# Substitutions in a minibinder against a Saccharophagus degradans exonuclease

The starting design was a 65-residue minibinder that laid two helices against an exonuclease from Saccharophagus degradans. All structures and changes in binding described here came from computation, not from experiment.

Target sequence: MERLVTNYFCPTVLDFEASGFASDSYPIEVGVVTYEGERYCSLIEPQTHWHHWDKSAEQLHGISRVQLHNAGRSVRSVCEQLNDLLAGHQVYSDAWVWDQRWLITLYDAARMQPSYTFSPIESIVTEQQLQKWDKEKQHVFKSVGGARHRASTDAYVIQQTYLNTRSDGVLVSAAPTLVPRVGAGRA

Starting design: MKKMSREEIIEKFMELMTPLADFFIEFIDDDGEELYLAYKIYKYIHRKSLKYLLKILKENRKELK

This is the structural model for those sequences.
Amino acid sequence: MERLVTNYFCPTVLDFEASGFASDSYPIEVGVVTYEGERYCSLIEPQTHWHHWDKSAEQLHGISRVQLHNAGRSVRSVCEQLNDLLAGHQVYSDAWVWDQRWLITLYDAARMQPSYTFSPIESIVTEQQLQKWDKEKQHVFKSVGGARHRASTDAYVIQQTYLNTRSDGVLVSAAPTLVPRVGAGRA
Amino acid sequence: MKKMSREEIIEKFMELMTPLADFFIEFIDDDGEELYLAYKIYKYIHRKSLKYLLKILKENRKELK
Repeated sequence: MERLVTNYFCPTVLDFEASGFASDSYPIEVGVVTYEGERYCSLIEPQTHWHHWDKSAEQLHGISRVQLHNAGRSVRSVCEQLNDLLAGHQVYSDAWVWDQRWLITLYDAARMQPSYTFSPIESIVTEQQLQKWDKEKQHVFKSVGGARHRASTDAYVIQQTYLNTRSDGVLVSAAPTLVPRVGAGRA
Repeated sequence: MKKMSREEIIEKFMELMTPLADFFIEFIDDDGEELYLAYKIYKYIHRKSLKYLLKILKENRKELK
């Protein structure tokens, strides 16, 4: 019986911070962690017609309007960078109901289309993972520390929550019954 | 009639959840405690419904393939 290198699915995750939850809210920060561990994070310079601002949301994400104007990248630059990073991949989101709207808002403002598919992470989560999800997400969040929620940190937390809630992390082979997955194992 | 995959069914479910979230937000001022309550109600419906949907899909896999 040969020892095998574990090879399991690791989702690419995208997360937004936004001006709030209202229907006229807009994205203010985007973060990505790829299945290979690459990170991207950018503040997004608001369009002149993006007026919504929820002060309660600002207390949570810690991003001021001054920061957005000083350090935000244009919607076109952000979308170009995302399309380059994510071309052809399936990208997942934990709060897809809102993140999809913000993604549409972002790409409409840039007059571009995503080069990738954007799917709810629920589509790859089992019932067992769902039962453990919120508790594990909180545990991972506490373990990464940090004073401010960066969107790329939140994307990482979501990715780790998916990995940590899987039942075994190994594929079951039909010919032998179970094929354990271990890093770069050698015999 | 085409049979939808598990993933397609869940994605369709999530698409239907979007107007439900909008319904709660639309009838409540988008500041303060009422918005937070609307989010909690949405989250409860979402999690409860998803739990049973995943259970149904596990039990009826032959019919959905």

On the binder's first helix, Met14 lay against target Trp96, Pro120 and Glu122, Glu11 hydrogen-bonded to target Ser119, and Asp22 formed a salt bridge with target Arg101. The second helix brought Tyr39 and Tyr42 onto target Trp98, and Leu50 and Leu54 onto the patch formed by target Glu122, Glu127 and Leu130. Residues not marked as the target's belong to the binder.

## Round 1: Lys7 and Pro61

Lysine in place of Glu7, with proline in place of Arg61, ranked better and became the baseline. Glu7 had rested on target Ser123, whereas Lys7 only grazed target Gln90, Ser119 and Ser123. Loop position 61 had no lasting contact in either form, so the contacts did not explain the gain.

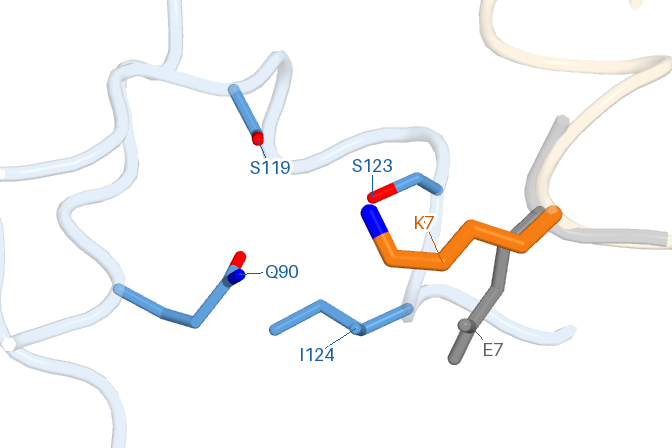
Lysine in place of Glu7, with the old side chain gray, the new one orange, and target Gln90, Ser119, Ser123 and Ile124 blue. Only one of the repeated predictions is pictured each time, with dashes for its possible hydrogen bonds; the text goes by what most predictions agree on, which may be fewer bonds.

## Round 2: Arg30 and Trp42

Arginine in place of Asp30 and tryptophan in place of Tyr42 were predicted to be tolerated, leaving the baseline unchanged. Loop position 30 stayed off the interface. The larger ring at 42 kept target Trp98 and reached target Val97, while Ile25 lost target Ala22, with no net benefit.

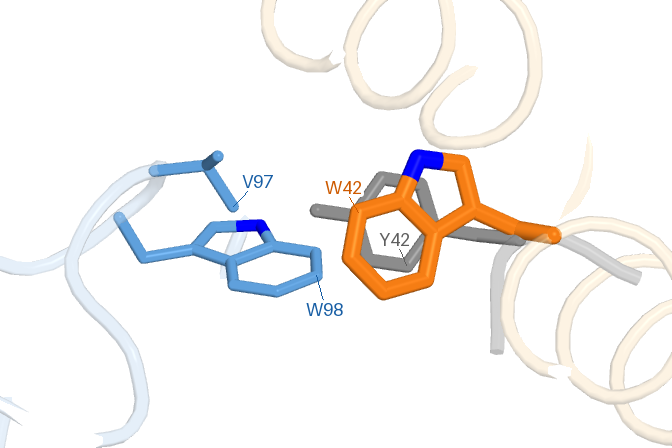
Tryptophan in place of Tyr42, beside target Val97 and Trp98.

## Round 3: Val25 and Thr54

With valine in place of Ile25 and threonine in place of Leu54, the design was predicted to bind far worse and was dropped. Ile25 had touched target Ala22 and Trp98, and Leu54 target Glu127 and Leu130. The variant could not be placed reliably. Shorter side chains may have loosened packing at either site or both.

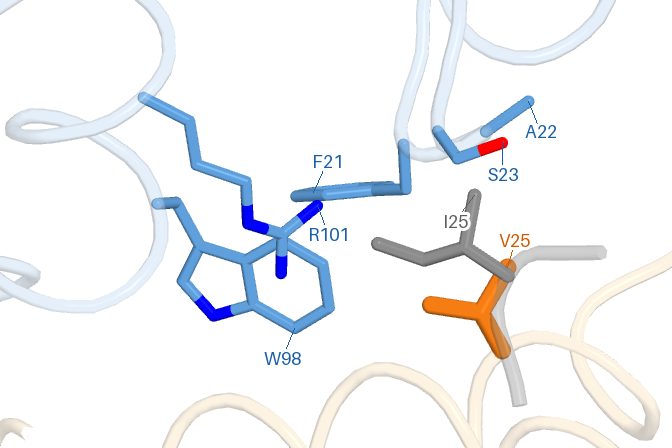
Valine in place of Ile25, near target Phe21, Ala22, Ser23, Trp98 and Arg101.

## Round 4: Leu10, Lys18, Leu30 and Lys47

Leucine in place of both Ile10 and Asp30, with lysine in place of both Thr18 and Arg47, ranked level with the baseline and was not kept. Leu10 still met target Glu122 and Ser123, Lys18 leaned on target Val97, and Leu30 found no partner. Lys47, still positive, preserved the salt bridge to target Asp134 but gave up target Leu130. Elsewhere, new packing accompanied the loss of polar contacts.

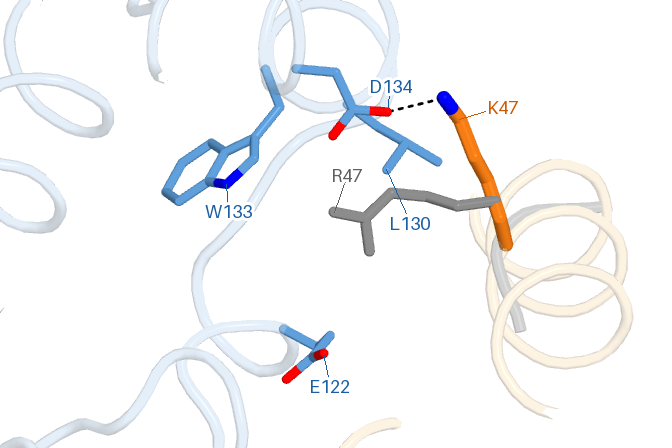
Lysine in place of Arg47, with target Glu122, Leu130, Trp133 and Asp134.

## Round 5: Met35

Methionine in place of Leu35 was computed to be neutral, and the baseline stood. Leucine, on the second helix, had touched target Phe21, while the more flexible methionine held no stable contact. That packing apparently contributed little.

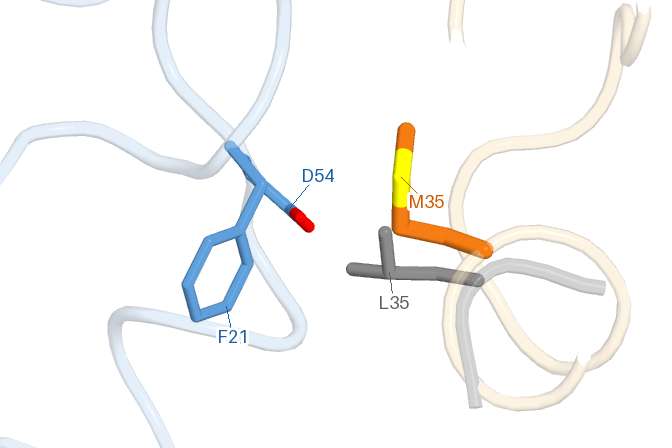
Methionine in place of Leu35, near target Phe21 and Asp54.

## Round 6: Phe14 and Arg65

Phenylalanine in place of Met14, together with arginine in place of Lys65, was predicted to be damaging and was discarded. No dependable model of the complex emerged. Because the terminal Lys65 had not engaged the target, position 14 was the likelier cause: a rigid ring may not fit where methionine bent among target Trp96, Pro120 and Glu122.

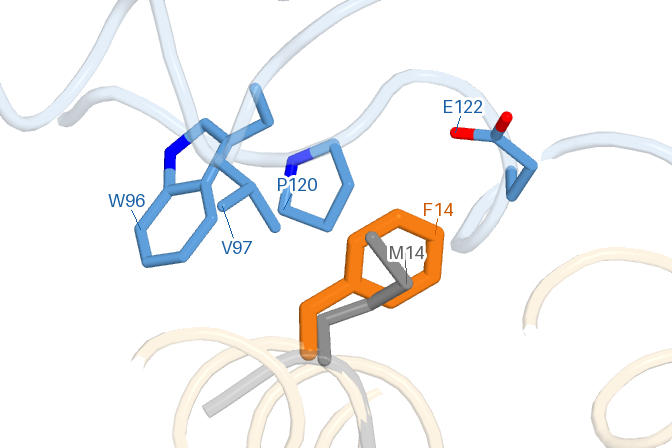
Phenylalanine in place of Met14, with target Trp96, Val97, Pro120 and Glu122.

## Round 7: Glu58

Glutamate in place of Lys58 was expected to enhance affinity and joined the baseline. The lysine had made no persistent contact. Glu58 lay against target Thr126 and Glu127 and hydrogen-bonded to the latter's backbone. This added anchor for the second helix seemingly outweighed repulsion between the neighboring carboxylates.

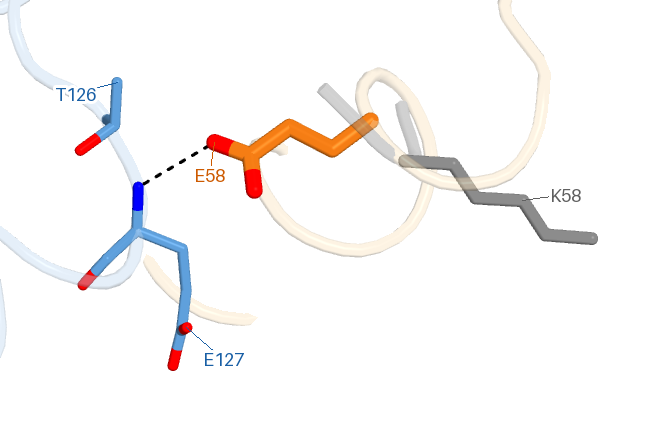
Glutamate in place of Lys58, beside target Thr126 and Glu127.

## Round 8: Ile18, Asn42, Ala50 and Arg51

Isoleucine in place of Thr18, asparagine in place of Tyr42, alanine in place of Leu50 and arginine in place of Lys51 were together predicted to be advantageous, and all entered the baseline. Lys51 had only brushed target Glu127, Leu130 and Gln131. The longer arginine packed against them and formed a salt bridge with target Glu127.

Position 18 shifted from target Val97 to target Trp96. The smaller Asn42 retained target Trp98 but not target Val97, and Ala50 retained target Glu122 but not target Leu130. Elsewhere, Tyr36 gained target Phe21, while His46 lost its hydrogen bond to target Glu122. Arg51 offered a plausible explanation, but no substitution was tested alone.

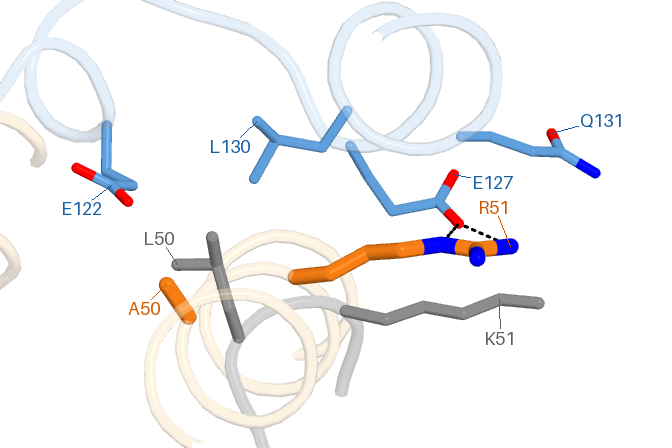
Arginine in place of Lys51 and alanine in place of Leu50, with target Glu122, Glu127, Leu130 and Gln131.

## Round 9: Ala35

Alanine in place of Leu35 was predicted to be tolerated but was not adopted. In this baseline leucine touched target Ala22, and alanine met both that residue and target Phe21. A large side chain appeared unnecessary here.

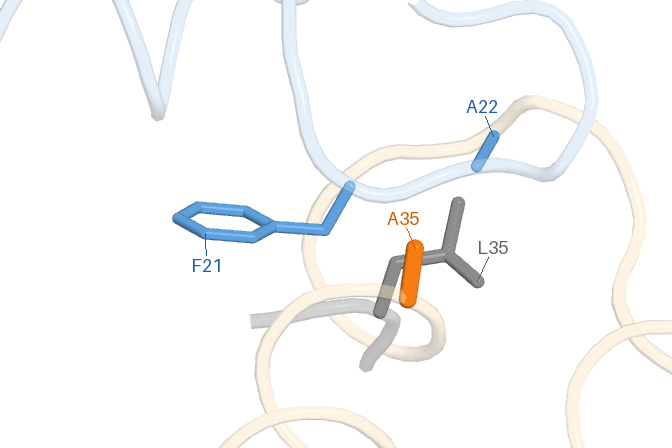
Alanine in place of Leu35, beside target Phe21 and Ala22.

## Round 10: Leu36 and His42

The design carrying leucine in place of Tyr36 and histidine in place of Asn42 ranked worse and was set aside. Tyrosine had spanned target Phe21 and Leu60, but leucine reached only the former. Position 42 moved from target Trp98 to target Val97, and Lys7 lost target Tyr92 and Ser123. Losing the aromatic ring's reach was one possible cause.

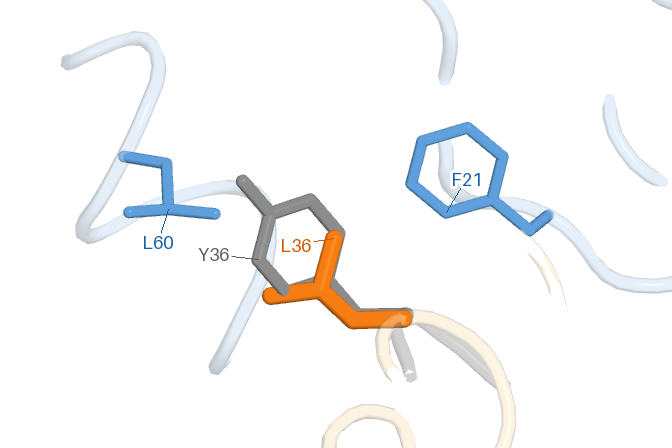
Leucine in place of Tyr36, with target Phe21 and Leu60.

## Round 11: Gln15

Glutamine in place of Glu15 left predicted binding about the same, so the baseline remained. Both side chains rested on target Trp96, suggesting that this first-helix contact depended more on shape than on charge.

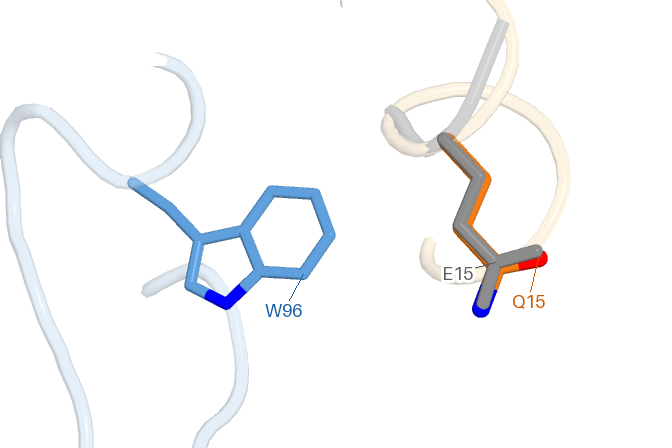
Glutamine in place of Glu15, beside target Trp96.

## Round 12: His42

On its own, histidine in place of Asn42 was computed to be neutral and was not retained. It kept the contact with target Trp98, added target Ala95 and hydrogen-bonded to the backbone of target Asp94, while Lys7 again lost target Tyr92 and Ser123. This pointed to Leu36, alone or in combination, as the liability in round 10.

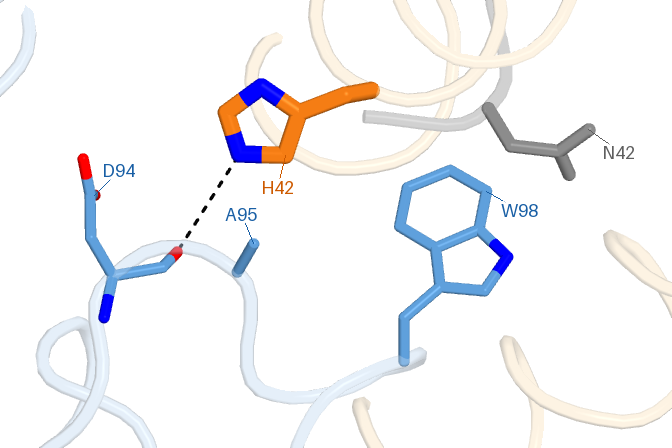
Histidine in place of Asn42, with target Asp94, Ala95 and Trp98.

## Round 13: Glu25, Phe36, His50 and Phe54

Glutamate in place of Ile25, histidine in place of Ala50, and phenylalanine in place of both Tyr36 and Leu54 were expected to reduce affinity sharply, and none was kept. How the variant would sit was uncertain. It put a charge where Ile25 had met target Ser23 and removed the hydroxyl of Tyr36. It also added bulk where Ala50 had faced target Glu122 and where Leu54 had fitted against target Val125, Glu127 and Leu130. Any of these could have contributed.

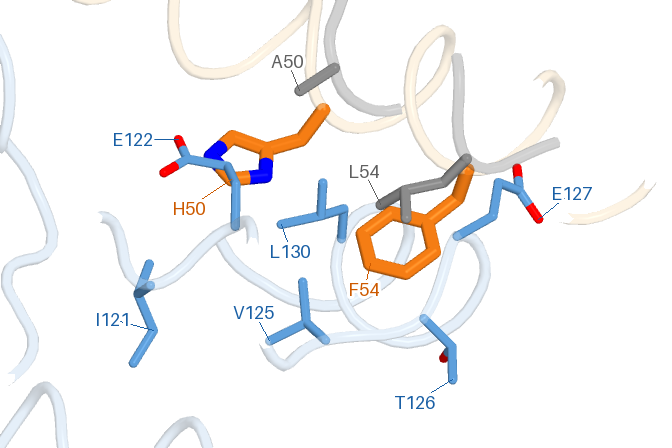
Phenylalanine in place of Leu54 and histidine in place of Ala50, overlaid on the earlier pose, with target Ile121, Glu122, Val125, Thr126, Glu127 and Leu130.

## Round 14: Asp11

Aspartate in place of Glu11 was computed to be strongly unfavorable, and the baseline held. Glutamate had hydrogen-bonded to target Ser119 and lain against target Pro120. Aspartate instead formed a salt bridge with target Arg101, formerly the partner of Asp22, implying that the binder had moved. Since the charge was unchanged, the shorter side chain probably could not reach the original site.

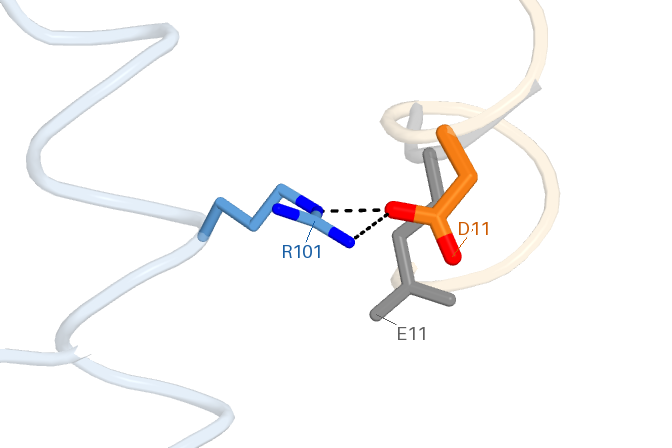
Aspartate in place of Glu11, with target Arg101 and the old binder overlaid on the new pose.

## Round 15: Asn35 and Leu36

Asparagine in place of Leu35, with leucine in place of Tyr36, ranked worse and was not carried forward. Position 35 exchanged target Ala22 for target Phe21, Leu36 lost the tyrosine's hold on target Phe21 and Leu60, and Tyr39 came away from target Trp98. The result again suggested that leucine replaced Tyr36 poorly, although Asn35 may have shared the blame.

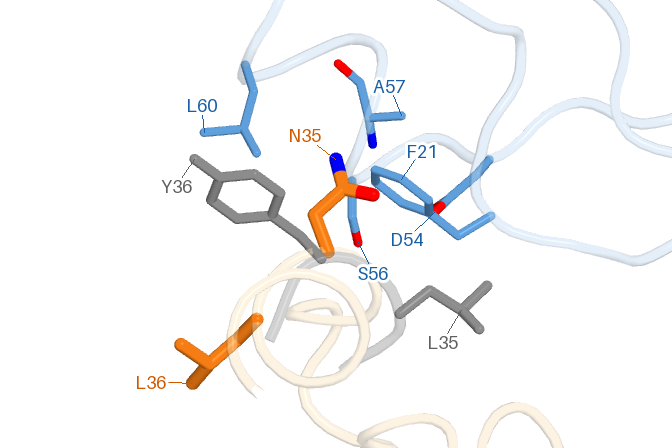
Asparagine in place of Leu35 and leucine in place of Tyr36, with the old binder overlaid on the new pose near target Phe21, Asp54, Ser56, Ala57 and Leu60.

## The best design and what the predictions favored

The design from round 8 was best overall and ranked far better than the start. It carried the new residues Lys7, Ile18, Asn42, Ala50, Arg51, Glu58 and Pro61, and its interface was modelled with confidence.

Final design: MKKMSRKEIIEKFMELMIPLADFFIEFIDDDGEELYLAYKINKYIHRKSARYLLKILEENPKELK

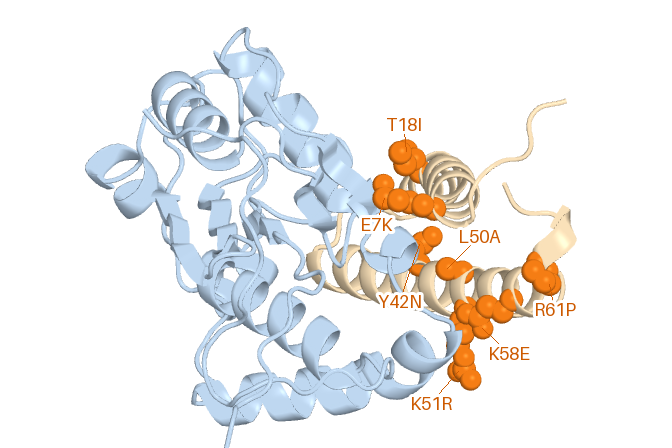
The final complex, with the target pale blue, the binder pale orange and side chains that differ from the start as orange spheres.

On the first helix, the predictions favored glutamate at 11, long enough to reach target Ser119, and probably flexible methionine at 14, against target Trp96 and Pro120. On the second, they favored tyrosine at 36 across target Phe21 and Leu60, and glutamate at 58 bonded to the backbone of target Glu127. Arginine at 51 and medium-sized aliphatic residues at 25 and 54 also appeared suitable, though only grouped substitutions supported them. Positions 15, 35 and 42 accepted some variety, and extra contacts there did not ensure a gain.

The predictions argued most clearly against shortening Glu11, and next against leucine at 36. Less certainly, they disfavored a rigid ring at 14, smaller or more polar residues at 25 and 54, and bulky rings at 50 and 54.